# A minibinder for a Nocardia resolvase-like protein

Our starting design is a 67-residue minibinder that lays its second strand alongside a strand of its target, a resolvase-like protein from Nocardia, and rests its first helix on the neighbouring surface.

Target sequence: MTGTPAAIGYLRRDVSKSRQEWDETQLRSLAKRLGYNLRKTIAFGEHTDKPDCRLRTIVARLGVEAVIVPDVRHFEGGAVPAQLVAVVDVITVSPECTYARWADGKLPELSEGAP

Starting binder: SILYYIIDVYDRRGNHLHRIIFAVDSPPSEREKREFLAEAKMAVHRRVGPEHKLRVEVKDGKVRIIV

Computed backbone of the complex, before any changes:
Amino acid sequence: MTGTPAAIGYLRRDVSKSRQEWDETQLRSLAKRLGYNLRKTIAFGEHTDKPDCRLRTIVARLGVEAVIVPDVRHFEGGAVPAQLVAVVDVITVSPECTYARWADGKLPELSEGAP
Amino acid sequence: SILYYIIDVYDRRGNHLHRIIFAVDSPPSEREKREFLAEAKMAVHRRVGPEHKLRVEVKDGKVRIIV
């Protein structure tokens, strides 16, 4: 191992609403339990244009290994974006899951009902 | 179509700790399954430390990791 891997937290304020501080606390707690250095949490509002696309750009610029979210409702369409999981692991707090990046396979197309 | 290969992680009391999901376009080969398991073990070791002994079980045809 070459040190502690980096992650960022992600949420949409219009999805978290009154639970935002709780969600942020859960992101930090999960990152610590999974052994990630949580660099920052990105919080977009309801007026953010193309939030999943903007998130992917930020992820690429920062070079983190994972994105941690409260749940998939924070993504457009309520599912993990294939373009995001192609470059990073995507980790949900509830349910606690890791959608693993597969380096040599086809990009996954995740749909509703994914475990 | 999309398939999912899933490795679940439990503690020694049987509590579910984490689910790791690999999206694949066809049933994985035995080599790919070993690679997925190695990746999952690395993720678990990031939490518990590299010297922690992990057990791997096969139950109902599914691979799982016991911390």

Binder Arg19 and Ile21 pair backbone to backbone with the target's Glu96 to Ala100 stretch, where binder His18 also sits. Along the helix, Glu35 and Phe36 meet target Trp102, while Arg47 lies against target Arg33 and Leu34.

All structures and outcomes here are computed predictions, untested by experiment. Each step is made on the baseline, the best design so far, and compared with it.

## Step 1: p.Ile2His

How does p.Ile2His alter the way the binder recognises the target?

Prediction: Recognition is essentially unchanged. This binder loop residue trades packing against target Pro108 and Glu109 for packing and a hydrogen bond with Ser111. The binder's helix also loses its Glu35 contact and part of Arg47's packing. We keep Ile2.

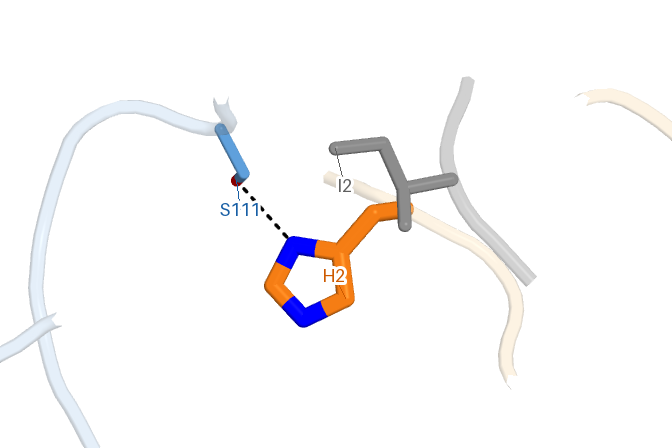
The p.Ile2His change near target Ser111, with the old binder laid onto the new pose; the old side chain is gray, the new one orange and target residues blue. These views use one predicted model apiece and draw its polar contacts as dashes; the description keeps to bonds found in a majority of the models.

## Step 2: p.His18Asp

If we make p.His18Asp, do we lose affinity?

Prediction: Yes, modelled affinity falls. On the binder's second strand, His18 nestles against target Leu34, Glu96 and Cys97 and hydrogen-bonds to Glu96 and Thr98. The variant cannot be placed reliably, but a short, negative aspartate plausibly makes a poor neighbour for Glu96.

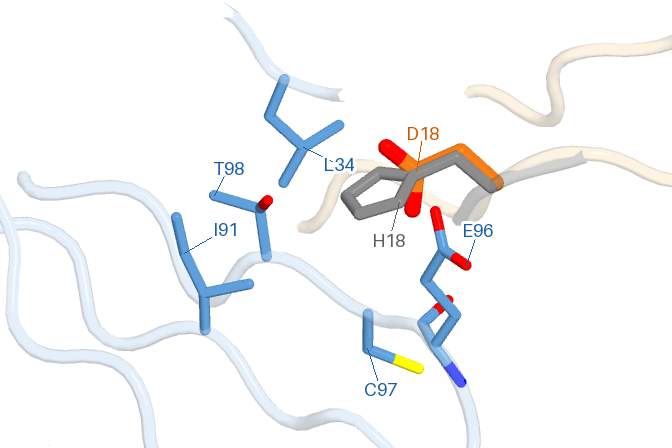
The p.His18Asp variant laid onto the earlier pose, near target Leu34, Glu96 and Thr98.

## Step 3: p.His18Tyr

Is the p.His18Tyr variant worth pursuing for binding?

Prediction: No, it is expected to bind worse. Tyrosine keeps a ring, but it is larger and puts its polar group elsewhere, so it may miss histidine's hydrogen bonds. With no dependable pose, that remains an inference.

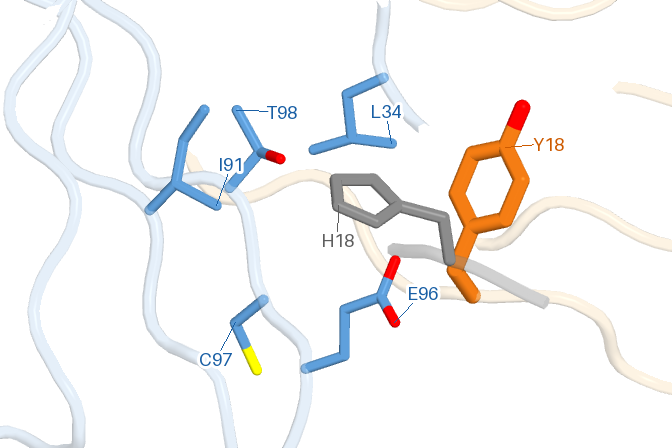
The p.His18Tyr change beside target Leu34, Glu96 and Thr98.

## Step 4: p.Ile20Glu

Our budget covers only variants that improve binding. Does p.Ile20Glu qualify?

Prediction: It doesn't; computed binding goes down. Binder Ile20 only grazes target Thr98, and the variant's placement is uncertain, so contacts explain little. Branched isoleucine suits strands and may help hold this one in shape.

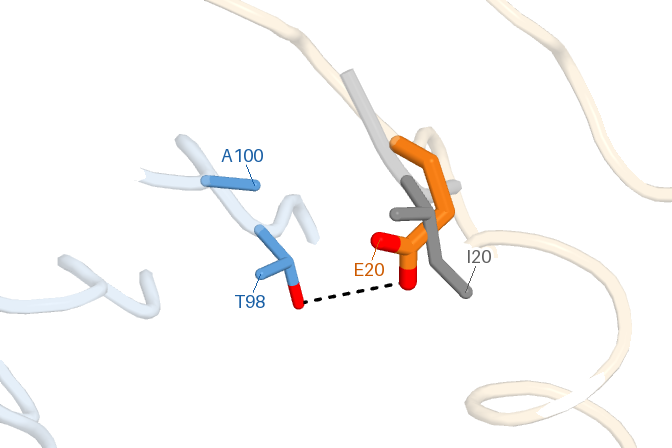
The p.Ile20Glu change with target Thr98 and Ala100.

## Step 5: p.Leu17His

Suppose we are deciding whether to order p.Leu17His. Does it bind better or worse than the baseline?

Prediction: Worse; expected binding drops. Leu17, also on the binder's second strand, just brushes target Glu96, and the variant finds no convincing pose. Leucine may support the binder's own fold. The starting design remains our baseline.

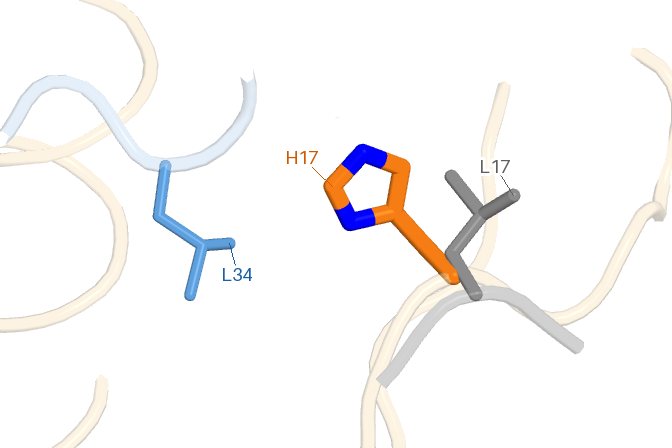
The p.Leu17His change with target Leu34.

## Step 6: p.Glu39Lys

What does p.Glu39Lys do to recognition of the target?

Prediction: Recognition improves greatly. Glu39, on the binder's helix, has no lasting target contact. Lysine forms a salt bridge with target Asp89, touches Ala100 and hydrogen-bonds to the backbone of Arg101. Reversing the charge near Asp89 probably outweighs both the nearby positive charge of Arg101 and binder Arg47's lost packing with target Arg33. This becomes the baseline.

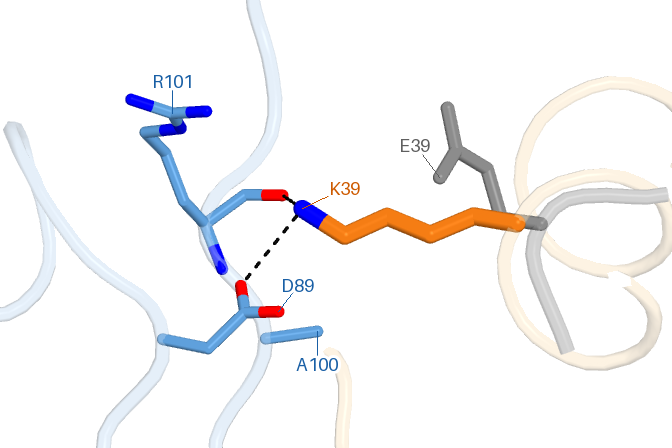
The p.Glu39Lys change among target Asp89, Ala100 and Arg101.

## Step 7: p.Lys39Tyr

If we now make p.Lys39Tyr, do we lose affinity?

Prediction: No, we are predicted to gain it. The salt bridge goes, but tyrosine hydrogen-bonds to target Asp89 and Arg101 and lies against Asp89, Ala100, Leu107, Pro108 and Leu110. The binder shifts, bringing its Phe22 and Phe36 onto target Leu107 and its Ile2 off target Pro108. A neutral ring with a polar tip seems to suit this patch of mixed charge. We carry Tyr39 forward.

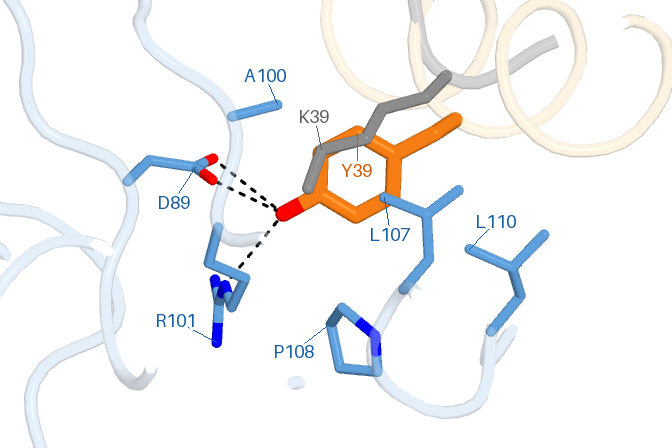
The p.Lys39Tyr change among target Asp89, Ala100, Arg101 and Leu107.

## Step 8: p.His18Leu

Is p.His18Leu worth pursuing for binding?

Prediction: No, it is modelled to bind far worse. Leucine still touches target Glu96 and Cys97 but leaves Leu34, and its side chain cannot hydrogen-bond. As the pose moves, binder Tyr39 loses its packing with target Asp89 and its bond to Arg101, and binder Phe36 leaves target Leu107. Histidine may therefore help position the whole interface.

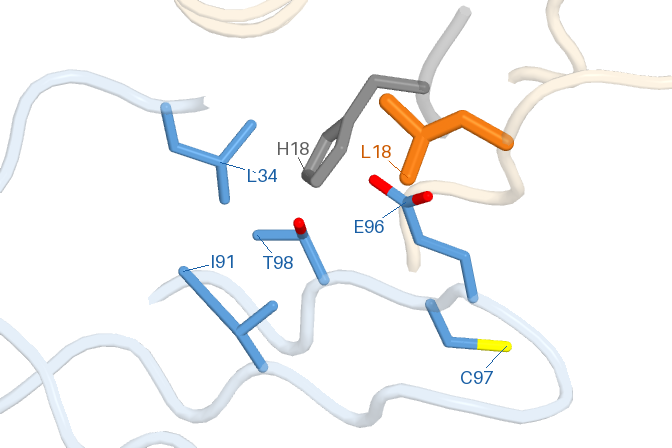
The p.His18Leu change beside target Leu34, Glu96, Cys97 and Thr98.

## Step 9: p.Ala23Leu

If we pay only for improved binding, does p.Ala23Leu qualify?

Prediction: It doesn't; computed binding is flat. On the binder's second strand, Ala23 skims target Trp102, whereas leucine reaches Val85. That gain may be offset as binder Phe22 leaves target Leu107 and binder Tyr39 loses its bond to target Arg101.

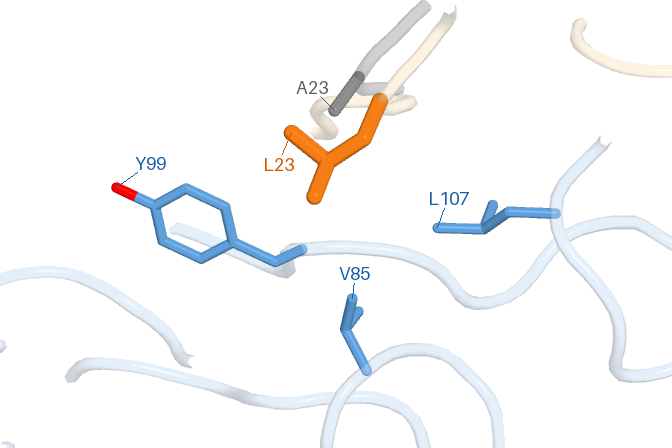
The p.Ala23Leu change with target Val85, Tyr99 and Leu107.

## Step 10: p.Arg19Asn

Before we order p.Arg19Asn, does it bind better or worse than the baseline?

Prediction: Worse; modelled binding drops. Asparagine preserves the strand's backbone bonds to target Glu96 and Thr98 and its contact with Cys97. The cost may lie farther away, where a shift takes binder Phe22 and Phe36 off target Leu107.

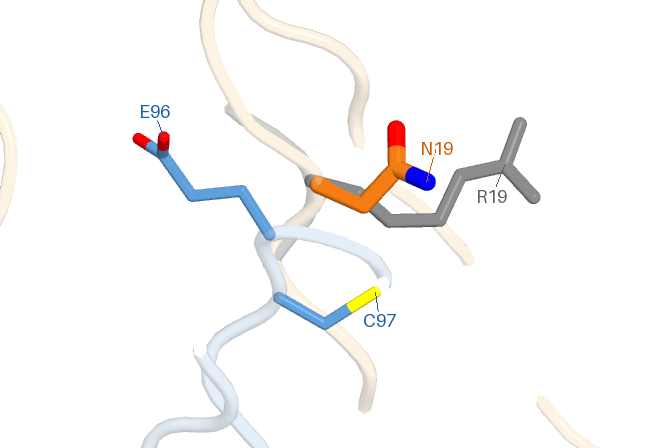
The p.Arg19Asn change beside target Glu96 and Cys97.

## Step 11: p.Ala23Gly

How does p.Ala23Gly alter recognition?

Prediction: Recognition stays about the same. Glycine gives up alanine's light touch on target Trp102, but the binder moves and its Phe22 meets that ring, perhaps compensating. We keep Ala23.

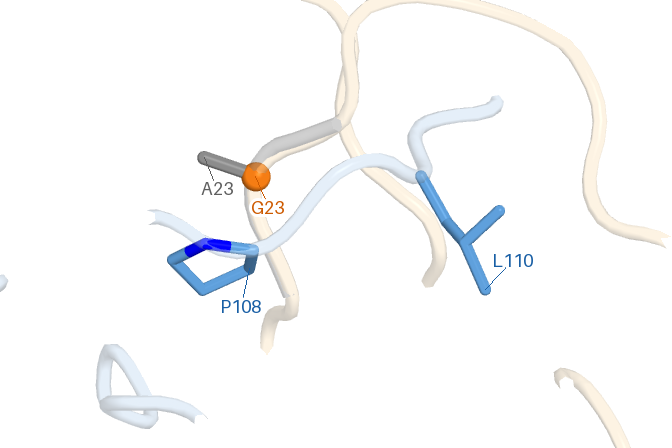
The p.Ala23Gly change with target Pro108 and Leu110.

## Step 12: p.Pro50Glu

Does making p.Pro50Glu cost us affinity?

Prediction: No, affinity is expected to hold. Pro50, in a binder loop, rests on target Met1, while glutamate finds no steady partner. Chain ends are often mobile, so that contact may be worth little. The baseline stands.

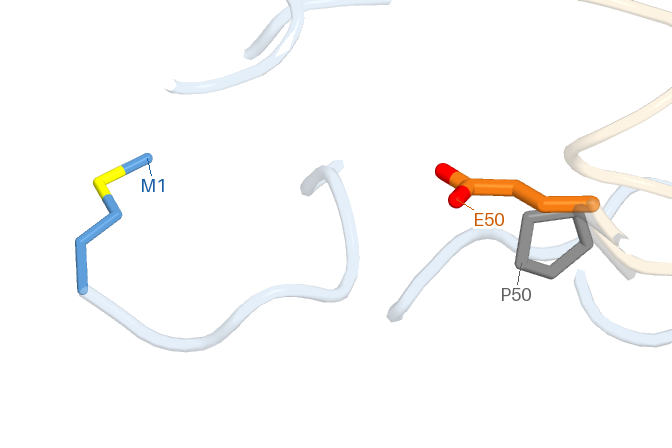
The p.Pro50Glu change near target Met1.

## Step 13: p.Ala43Leu/p.Arg47Met

Is the p.Ala43Leu/p.Arg47Met variant worth pursuing?

Prediction: Yes, it is predicted to bind better. Both changes lie on the binder's helix. Leucine lightly touches target Tyr36, Asp89 and Thr98, where alanine has no steady contact. Methionine keeps arginine's packing with target Leu34 and removes a positive charge near Arg33, at the price of the baseline's salt bridge to Glu96.

The pose adjusts: binder Arg46 gains a salt bridge with target Glu65, and binder Phe36 leaves target Leu107. We cannot credit either change alone, and both enter the baseline.

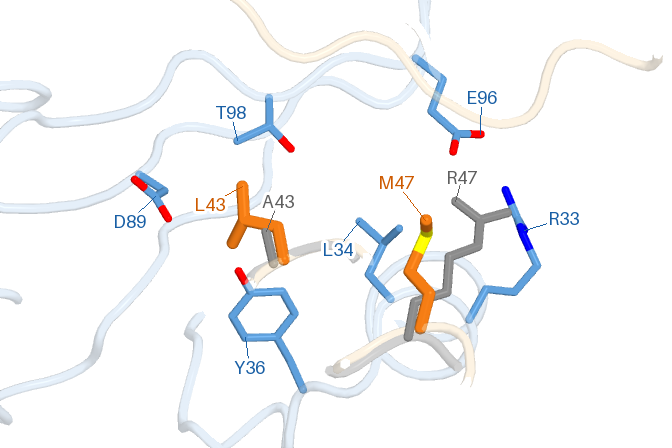
The p.Ala43Leu/p.Arg47Met changes among target Arg33, Leu34, Tyr36, Asp89 and Glu96.

## Step 14: p.Ile2Val/p.Arg19Met

On a budget reserved for better binding, does p.Ile2Val/p.Arg19Met qualify?

Prediction: It doesn't; expected binding is level. The shorter valine loses the loop's contacts, currently target Pro108 and Glu109. Methionine, like arginine, touches target Cys97 and keeps the backbone bond to Thr98. Neither change is retained.

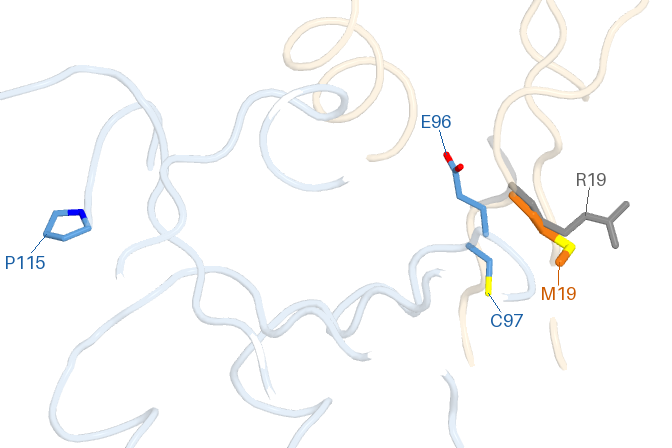
The p.Arg19Met change with target Glu96, Cys97 and Pro115.

## Step 15: p.Ala23Leu

Suppose we order p.Ala23Leu on the present baseline. Does it bind better or worse?

Prediction: Neither; modelled binding is about the same. Binder Ala23 now rests against target Pro108, and leucine exchanges that contact for Val85, apparently an even trade. Alanine stays.

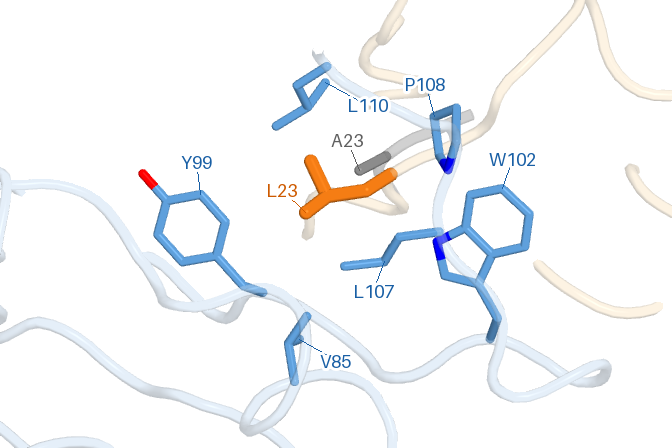
The p.Ala23Leu change with target Val85, Trp102 and Pro108.

## Step 16: p.Ile6Pro

How does p.Ile6Pro affect recognition of the target?

Prediction: Recognition is much as before. At this position on the binder's first strand, neither residue steadily touches the target. Proline often disrupts strands, so this result gives little assurance about folding. We keep Ile6.

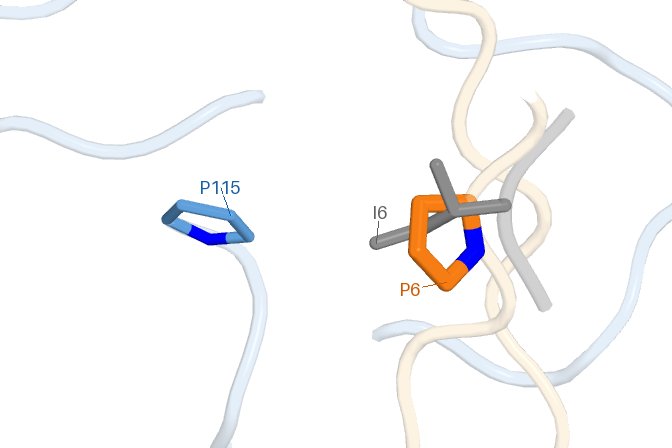
The p.Ile6Pro change with target Pro115.

## Step 17: p.Tyr4Leu/p.Phe22Lys

If we make p.Tyr4Leu/p.Phe22Lys, do we lose affinity?

Prediction: Yes, computed affinity falls. Position 4, on the binder's first strand, has no stable target contact before or after. At position 22, phenylalanine lies on target Ala100, whereas lysine meets Trp102, and binder Phe36 loses its hold on that ring. Lost aromatic packing is a plausible cause, but the two changes are not separated.

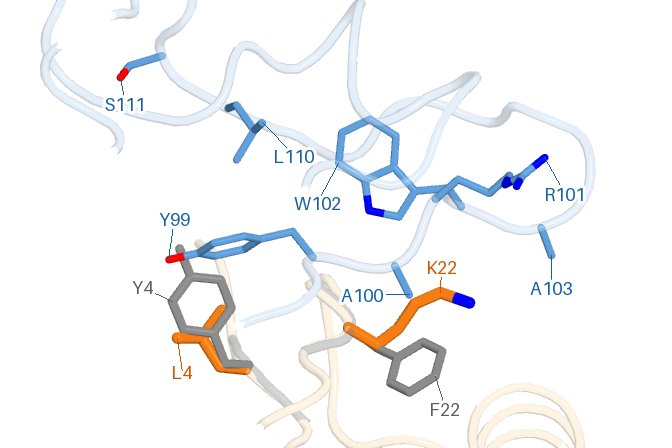
The p.Tyr4Leu/p.Phe22Lys changes with target Ala100, Trp102 and Leu110.

## Step 18: p.Leu43Glu

Is p.Leu43Glu worth pursuing for binding?

Prediction: No, it is expected to bind far worse. Glutamate gains a hydrogen bond to target Tyr36, but replaces leucine's light contacts with a negative charge close to target Asp89. Repulsion, and the cost of taking a charge out of water, probably outweigh the new bond.

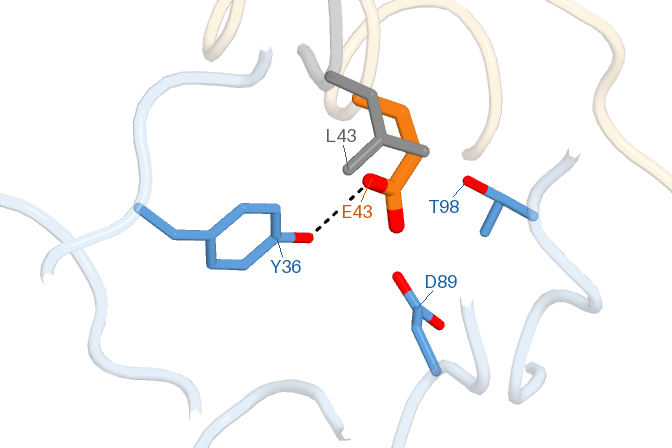
The p.Leu43Glu change among target Tyr36, Asp89 and Thr98.

## Step 19: p.Phe36Met

We can fund only gains in binding. Does p.Phe36Met qualify?

Prediction: It doesn't; predicted binding is flat. From the binder's helix, methionine leans on target Trp102 as phenylalanine does, suggesting that this contact needs no aromatic ring. Phe36 stays.

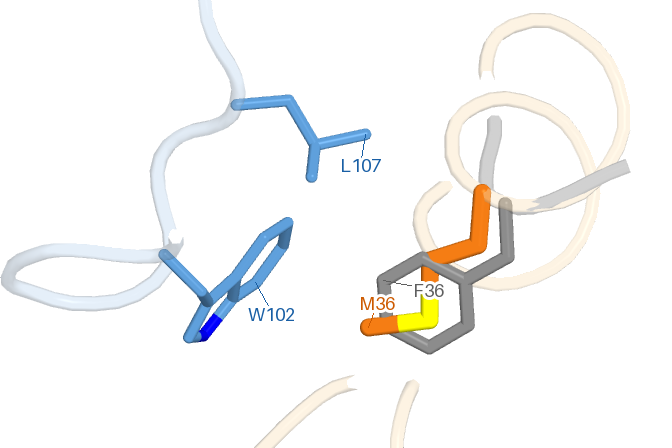
The p.Phe36Met change with target Trp102 and Leu107.

## What does this target want from a binder?

The best design comes from step 13 and is predicted to bind far better than the start. Its net changes are p.Glu39Tyr/p.Ala43Leu/p.Arg47Met.

Final binder: SILYYIIDVYDRRGNHLHRIIFAVDSPPSEREKREFLAYAKMLVHRMVGPEHKLRVEVKDGKVRIIV

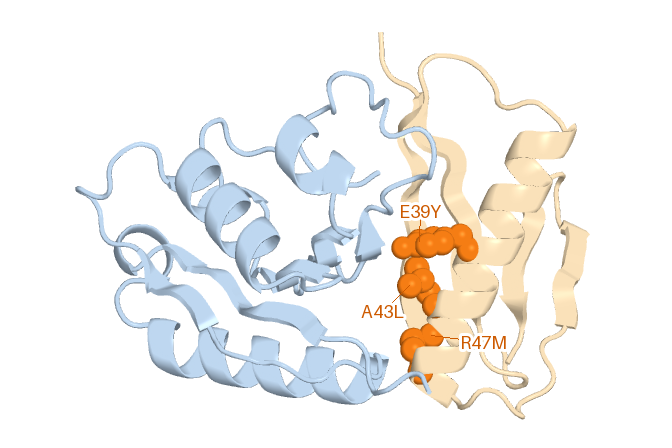
The whole final complex, with the target pale blue, the binder pale orange and side chains that differ from the start as orange spheres.

The predictions favor a binder strand paired through positions 19 and 21 with the backbone of target Thr98 and Ala100. Beside it they favor His18, which combines packing with hydrogen bonds to target Glu96 and Thr98; aspartate, tyrosine and leucine all fare worse. Binder position 19 accepts long arginine or, in a paired change, methionine, while asparagine is disfavored. Phe22 is prudent to keep, although its role is not isolated.

On the binder's helix, the predictions favor tyrosine over lysine, and lysine over glutamate, at position 39, facing target Asp89 and Arg101. They also favor nonpolar Leu43 and Met47 as a pair, with binder Arg46 reaching target Glu65. Either phenylalanine or methionine at binder position 36 can cover target Trp102.

The changes tried at binder positions 2, 6, 23 and 50 make little difference. The clearest predicted hazards are replacing binder His18 and placing an acidic side chain near target Asp89.